# Designing a nanobody against a Hymenoscyphus SCF subunit

How can a binder grip exposed hydrophobic side chains while satisfying the charges beside them? This site, on an E3 ubiquitin ligase complex SCF subunit from Hymenoscyphus, sets strands bearing leucine, isoleucine and valine next to a helix rich in glutamate. All structures and binding effects described here come from computation, and none from laboratory measurement.

Target sequence: MSSSATTILTLVSEDRVNVLVDKDAISGRSSLISDLLADLDEAAAEYPIPISKVKGDILKKVVEWCEHHKDDASEPQNLAGKKVSTWDQEFFNNEDDVTFDIILAANFLEIKGLLHLGVKLVANQIRGLNAQQIREKFGLEDDLTPEEKDRIRRENAWADDL

Starting nanobody: QVQLQESGGGLVQAGGSLRLSCAASGNIISRRTLGWYRQAPGKEREFVAAIGTSGGTKYADSVKGRFTISRDNAKNTVYLQMNSLKPEDTAVYYCASTNQTYWGQGTQVTVSS

Predicted starting complex, target first:
Amino acid sequence: MSSSATTILTLVSEDRVNVLVDKDAISGRSSLISDLLADLDEAAAEYPIPISKVKGDILKKVVEWCEHHKDDASEPQNLAGKKVSTWDQEFFNNEDDVTFDIILAANFLEIKGLLHLGVKLVANQIRGLNAQQIREKFGLEDDLTPEEKDRIRRENAWADDL
Amino acid sequence: QVQLQESGGGLVQAGGSLRLSCAASGNIISRRTLGWYRQAPGKEREFVAAIGTSGGTKYADSVKGRFTISRDNAKNTVYLQMNSLKPEDTAVYYCASTNQTYWGQGTQVTVSS
């Protein structure tokens, strides 16, 4: 017997913030949530679902993205070269630590569309920056090992011509 | 820029009814789960009801059977029909997105005995 209560989920963040979300919006975008719901009966889905690795302020942003994109088509096979929509650009117009937290949350919740978008926007922001500029942009200490600095330089050498 | 505007509050006798409205601006808000929260003086804000973009609803136990949430996407408006009101329902009622990013300014509901 289905009930209307099963179409809104309560998610509980790491810091115990309750966040309500349309079931179809989050399950359509998160394979973690989709798989969890496939294993639960409808009565169990009425209970809060702990999201233990995502802070409430970040979880609220993730849910916002999922609901905004609820009715969009499945991700195209070729997302490279597609322009990021104005809404998605504004969604990621945040302090850099918020952007990284959203990316980590998308990875944990298995939201590939959000993960890809976040990584693409960070990659665009760091295009052409050297290691010092990247450190300054993201507030990193200059404590990378020589090996880590060399790896970063190698991974970015392709953007400098040749 | 999303704004939520509540209306329909007022004074009503116990056992009476009120219908609250929440008008939302902006195309983004029409794609969101919206809900009602309330706060009585000296108490924490509490969840009342929510309605999802697919039409699913969720209610606090204290209002089940008495309150009905609905939405009109053409008017970008969410309604809370409040029946069999009790003095305990006296509070400021807020419309909010369920991610709690956007809040209205609130509308006062006062239920006299």
């Amino acid at each position: 017997m289905s009930s209307s209560a099963t179409t809104i989920l309560t998610l509980v963040s790491e810091d115990r913030v309750n966040v309500l979300v349309d079931k179809d919006a989050i399950s359509g975008r998160s394979s973690l949530i989709s798989d969890l719901l496939a294993d639960l009966d409808e009565a169990a889905a009425e209970y809060p679902i702990p999201i233990s690795k995502v802070k409430g302020d970040i979880l609220k942003k993730v849910v916002e993205w999922c609901e905004h994109h609820k009715d969009d088509a499945s991700e195209p096979q070729n997302l490279a070269g597609k322009k990021v929509s104005t809404w998605d650009q504004e969604f990621f117009n945040n302090e850099d630590d918020v952007t990284f937290d959203i990316i980590l949350a998308a990875n944990f919740l298995e939201i590939k569309g959000l993960l890809h978008l976040g990584v693409k926007l960070v990659a665009n922001q760091i295009r052409g920056l050297n290691a010092q500029q990247i450190r300054e942009k993201f507030g990193l200490e200059d404590d990378l090992t020589p090996e880590e600095k060399d790896r970063i330089r190698r991974e970015n050498a392709w953007a400098d011509d040749l | 820029q999303v704004q939520l505007q509540e209306s329909g509050g007022g004074l009503v006798q116990a056992g009476g009814s009120l219908r609250l409205s929440c008008a939302a601006s902006g195309n983004i808000i029409s794609r969101r789960t919206l809900g009602w929260y309330r706060q009585a003086p000296g108490k924490e804000r509490e969840f009342v009801a929510a309605i999802g973009t697919s039409g699913g609803t969720k209610y606090a136990d204290s209002v089940k059977g008495r309150f009905t949430i609905s939405r009109d996407n053409a008017k970008n408006t969410v309604y809370l029909q409040m029946n069999s009101l009790k003095p305990e329902d006296t509070a400021v009622y807020y419309c909010a997105s369920t991610n709690q990013t956007y809040w209205g300014q609130g509308t006062q509901v006062t239920v006299s005995s």

Numbering runs sequentially along each chain, without an antibody scheme. Each candidate is an edit of the current lead, initially the starting nanobody.

## 1. T53→K

Binder T53, in CDR2, hydrogen-bonds to target D22 and rests against target K70. True or false: T53→K would favor binding?

False; it is predicted to disfavor binding. No reliable pose emerges, but lysine may be too long here and repelled by target K70.

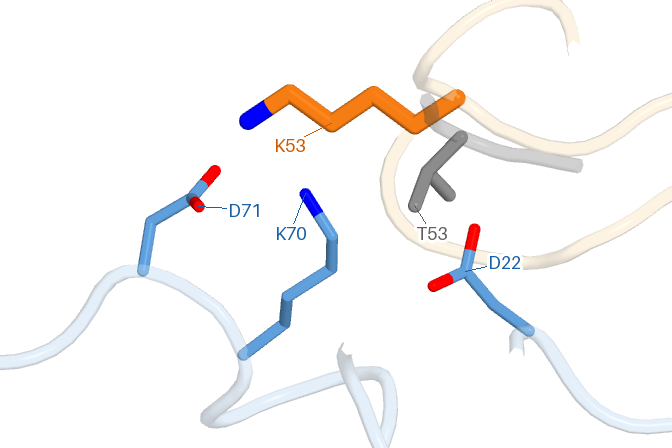
T53→K overlaid on the earlier pose near target D22, K70 and D71, with the old side chain gray, the new one orange and target residues blue. Here and below, any dashes link polar atoms that lie close in one sampled model; the text follows the consensus of the predictions, so the two can differ.

## 2. T53→Y

Were the binder to carry T53→Y, putting a ring beside target D22 and K70, how would it fare?

It is predicted to do worse than the current lead. Its placement is uncertain, though keeping a hydroxyl apparently cannot make up for the added bulk.

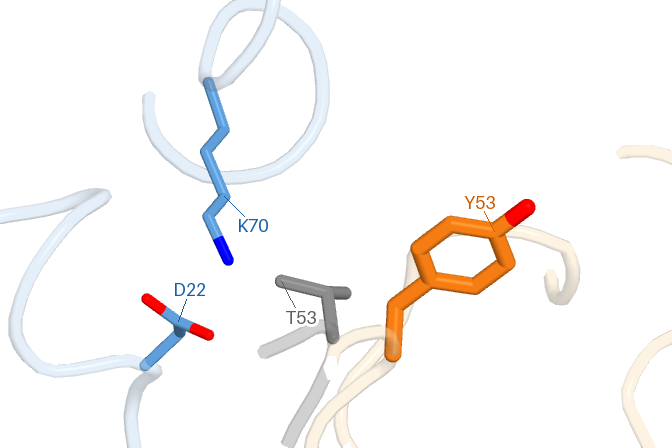
T53→Y beside target D22 and K70.

## 3. R31→I

Binder R31, in CDR1, grazes target E67 and H68. Is binding stronger or weaker with R31→I?

Weaker, by prediction. The binding geometry is unresolved, but isoleucine offers neither charge nor side-chain hydrogen bonds to these polar neighbors, which may matter.

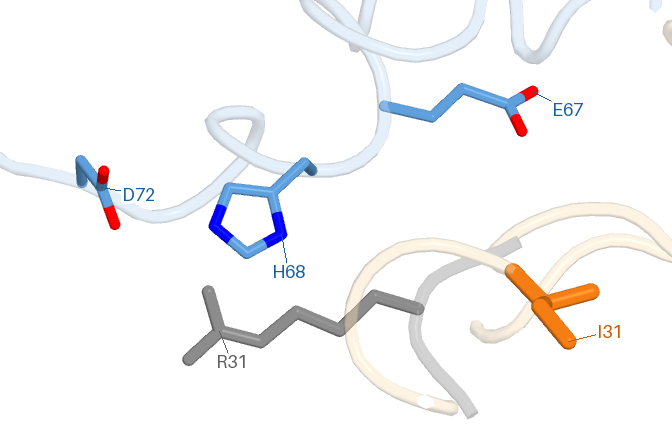
R31→I overlaid on the earlier pose near target E67, H68 and D72.

## 4. I51→L

Binder I51, in CDR2, only brushes target I8. If we make I51→L, do we lose affinity?

Yes, predicted affinity falls. No dependable pose results, and so faint a contact does not explain the loss.

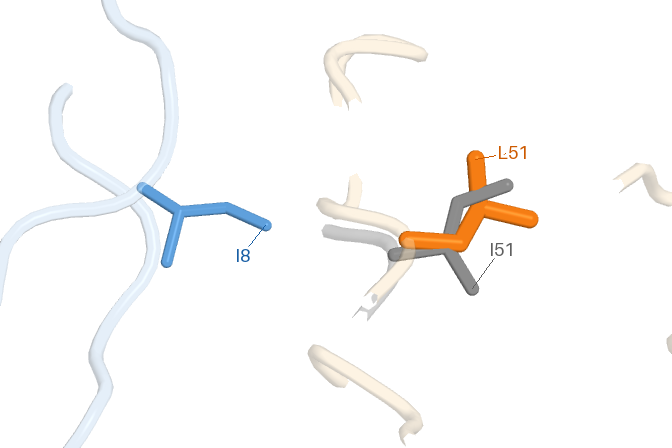
I51→L beside target I8.

## 5. G56→L

The backbone of binder G56, in CDR2, hydrogen-bonds to target T7. Which way does affinity move with G56→L?

Downward, as computed. The complex is poorly defined; leucine may crowd the target or resist a backbone shape that glycine adopts easily.

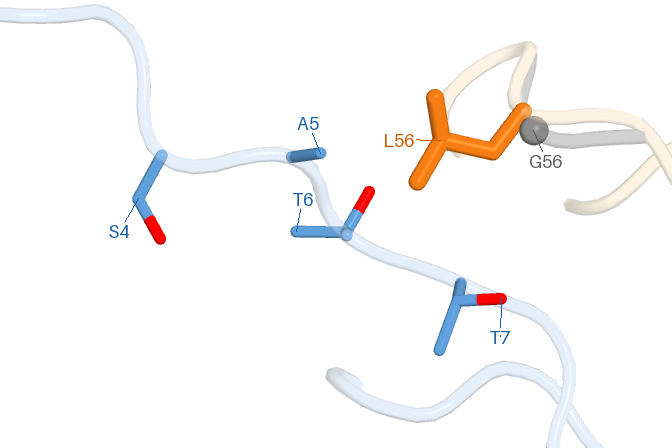
G56→L near target S4, A5, T6 and T7.

## 6. K58→R

Binder K58, in CDR2, lies against target I8. True or false: K58→R would favor binding?

False; binding is expected to weaken, and no trustworthy pose emerges. Since the charge is kept, arginine's broader tip may be the difficulty.

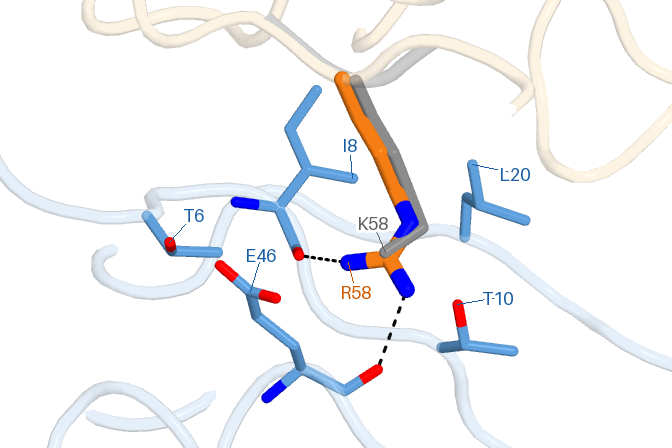
K58→R near target I8, T10, L20 and E46.

## 7. A50→S

Binder A50, in CDR2, lightly touches target I8 and L20. How would a binder carrying A50→S fare?

Worse than the current lead, by prediction. Its contacts are uncertain, but a hydroxyl beside these hydrophobic residues could shed water without finding a partner.

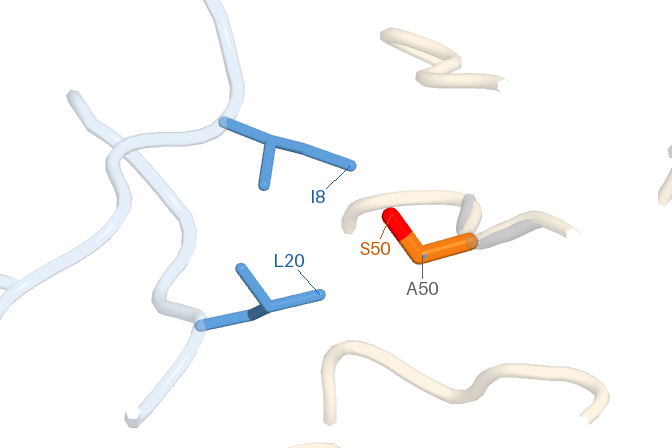
A50→S overlaid on the earlier pose near target I8 and L20.

## 8. T98→Y

Binder T98, in CDR3, sits against target L20 and hydrogen-bonds to its backbone. Does T98→Y make binding stronger or weaker?

Modelled binding is weaker, without a settled pose. Tyrosine probably holds its hydroxyl too far out to reproduce threonine's bond.

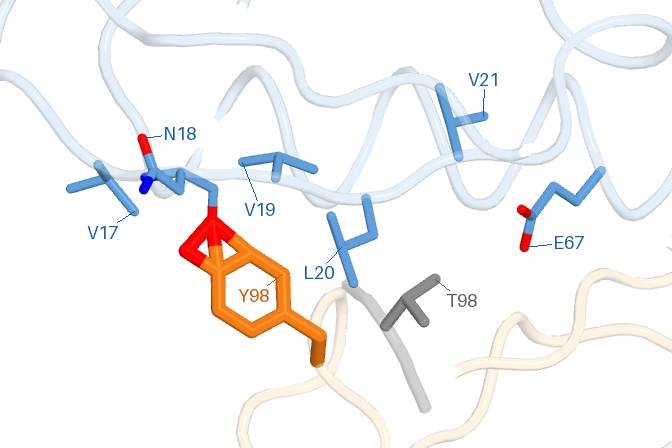
T98→Y near target N18, V19, L20, V21 and E67.

## 9. T53→S

Binder T53 bonds to target D22 through both backbone and side chain, and leans on target K70. Does T53→S cost affinity?

No, predicted affinity rises, and this candidate becomes the current lead. Serine keeps a hydrogen bond to target D22 but gives up the backbone bond and the packing. Those contacts alone do not explain the gain, although a preference for small residues would also fit the lysine and tyrosine results.

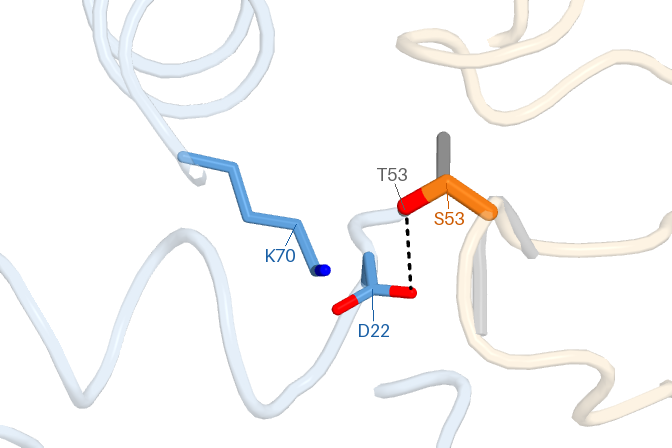
T53→S beside target D22 and K70.

## 10. Q100→Y

In the current lead, binder Q100 of CDR3 skims target N18 and K60. Where does affinity go with Q100→Y?

Predicted affinity stays about put, so the edit is not kept. Tyrosine settles against target E64, apparently adding little.

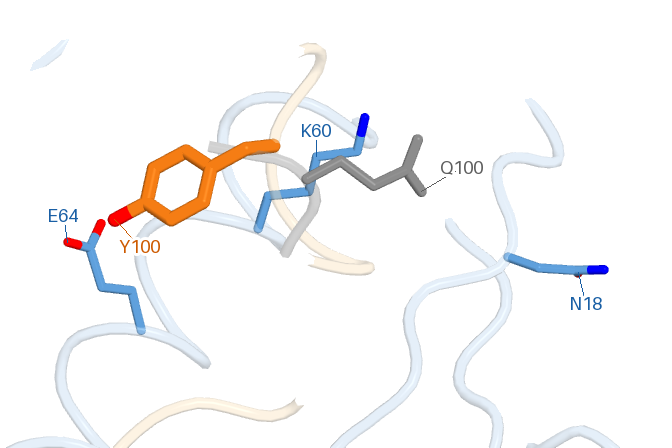
Q100→Y near target N18, K60 and E64.

## 11. A50→L

Binder A50 now just reaches target L20. True or false: A50→L would favor binding?

False; predicted binding is far worse, with no reliable placement. Together with the serine result, this suggests a space suited to something both small and nonpolar.

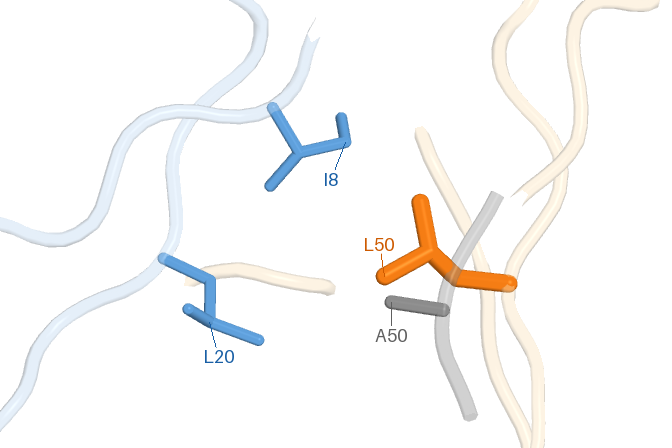
A50→L beside target I8 and L20.

## 12. K58→L

Binder K58 now lies across target I8 and L20. Were the binder to carry K58→L, how would it compare?

It is expected to fare far worse than the current lead, and its pose is uncertain. As arginine also loses, the position may need lysine's combination of slender chain and compact charged tip.

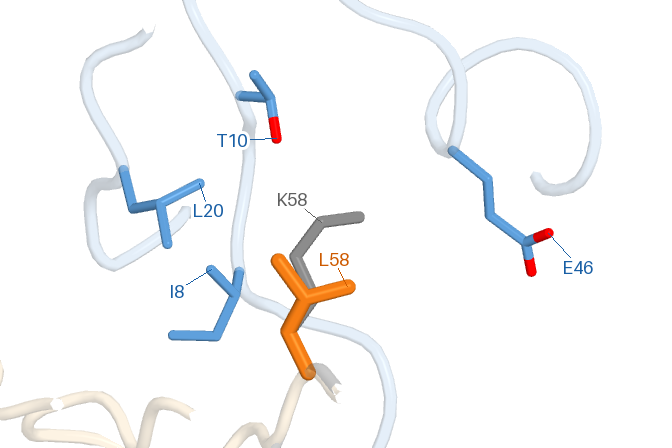
K58→L overlaid on the earlier pose near target I8, T10, L20 and E46.

## 13. G52→T

Binder G52, in CDR2, has only glancing contact with target I8 and D22. Stronger or weaker with G52→T?

Far stronger, by prediction, and the edit joins T53→S in the current lead. Threonine presses against both target residues, plausibly filling a gap left by glycine. Elsewhere, binder T98 gains a backbone-to-backbone hydrogen bond with target L20, while binder T33 and S54 each lose a bond to target D22. Some benefit may therefore come from the interface reseating.

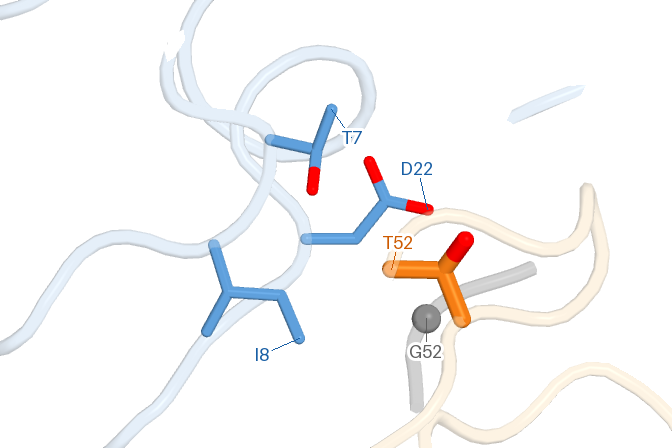
G52→T near target T7, I8 and D22.

## 14. R31→Y

Binder R31 now rests on target H68, bonds to its backbone and forms a salt bridge with target D72. If we make R31→Y, do we lose affinity?

No, computed affinity improves, and the edit is carried into the current lead. Tyrosine lies against target V63, E64 and E67 and hydrogen-bonds to the backbone of target L20. Binder S30 gains contact with target W87, and binder R32 trades its salt bridge with target E64 for hydrogen bonds to target E67.

Covering the helix while bonding to the strand may explain the gain. Isoleucine, tried on an earlier lead, lacks both the reach and the hydroxyl.

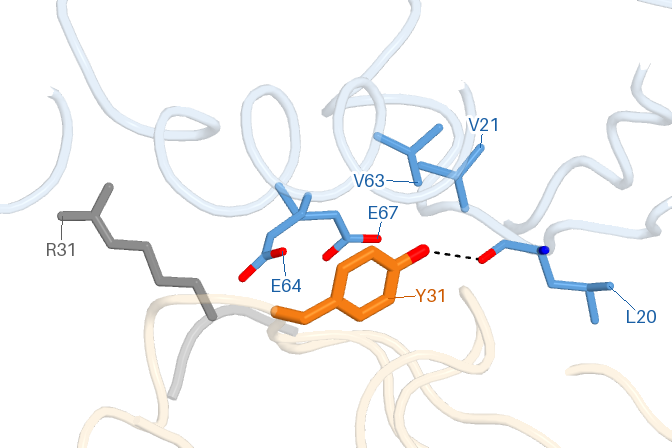
R31→Y near target L20, V63, E64 and E67, with the old binder overlaid on the new pose.

## 15. T98→F

Binder T98 now holds target L20 through packing and both backbone and side-chain hydrogen bonds. Which way does T98→F move affinity?

Sharply downward, in the prediction, leaving no dependable pose. Phenylalanine lacks a hydroxyl and, like tyrosine, is probably too bulky for this close approach.

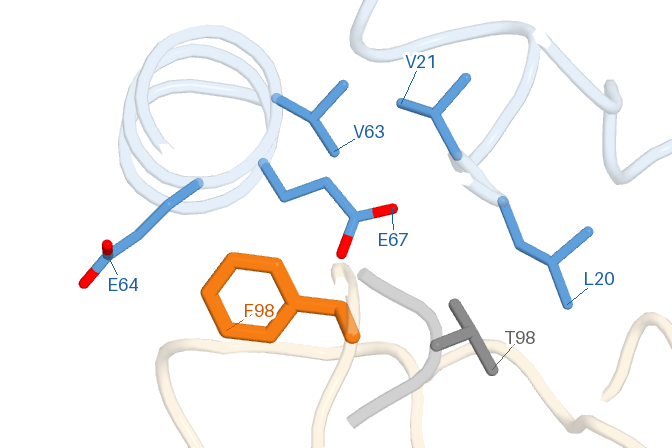
T98→F near target L20, V21, V63, E64 and E67.

## 16. T101→I

Binder T101, in CDR3, scarcely meets target K60. True or false: T101→I would favor binding?

False; modelled binding is about unchanged, and the current lead stands. Isoleucine rests against target K60, while binder R32 loses a bond to the backbone of target E67. The two effects may cancel.

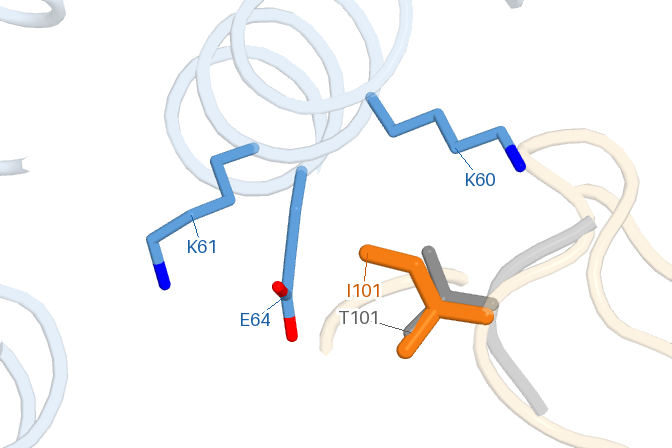
T101→I near target K60, K61 and E64.

## 17. T52→M

Binder T52 sits against target I8 and D22. How would the binder fare with T52→M?

Far worse than the current lead, by prediction. No clear pose emerges, but a gap that accommodates threonine may be too shallow for methionine.

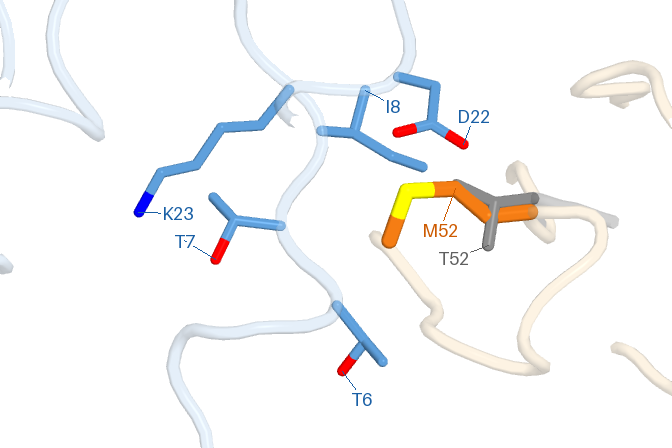
T52→M near target T7, I8, D22 and K23.

## 18. R32→Y

Binder R32, in CDR1, hydrogen-bonds to target E67 and H68 and forms a salt bridge with target D71. Is binding stronger or weaker with R32→Y?

Neither; predicted binding is about equal, so arginine stays. Tyrosine covers target E64, E67 and H68 and bonds to that histidine. Binder Y31, N99 and Q100 gain packing, but Y31 loses its hold on target L20 and V63, and binder S30 leaves target W87. Gains and losses seem to balance.

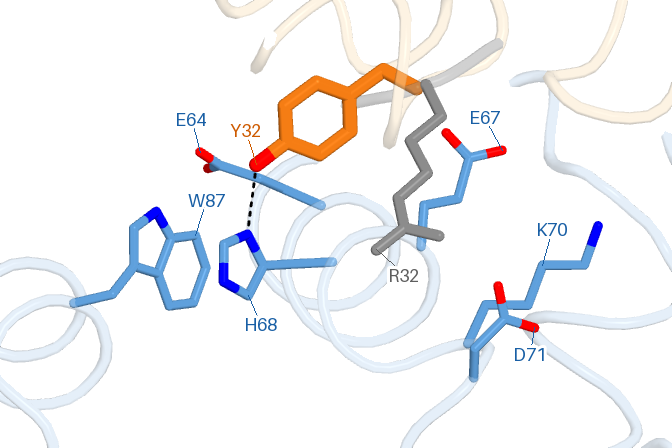
R32→Y near target E64, E67, H68, D71 and W87.

## Which design comes out ahead?

Candidate 14, carrying T53→S, G52→T and R31→Y, is predicted to bind far better than the start, with a confidently modelled interface.

Final sequence: QVQLQESGGGLVQAGGSLRLSCAASGNIISYRTLGWYRQAPGKEREFVAAITSSGGTKYADSVKGRFTISRDNAKNTVYLQMNSLKPEDTAVYYCASTNQTYWGQGTQVTVSS

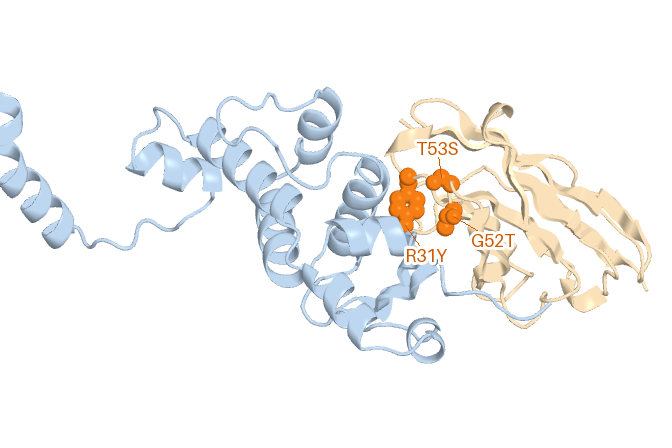
The final complex, with the target pale blue, the binder pale orange and the side chains that differ from the start as orange spheres.

## What does this target want from a binder?

Along the strands bearing target I8, L20 and D22, the predictions favor closely fitted binder residues: threonine at 52 and 98, alanine at 50 and lysine at 58, with framework F47 also against target L20. They prefer a small serine at binder position 53, which in the final model joins binder S54 in bonding to target K70.

On the helix, they favor tyrosine at binder position 31, covering target V63, E64 and E67 while reaching back to the strand. Binder R32, T33, N99 and Y102 supply hydrogen bonds around it.

The predictions argue against long or bulky side chains at binder positions 50, 52, 53, 56 and 98, and against even the conservative A50→S, I51→L and K58→R. The extra packing tried at binder positions 32, 100 and 101 brings no clear predicted gain.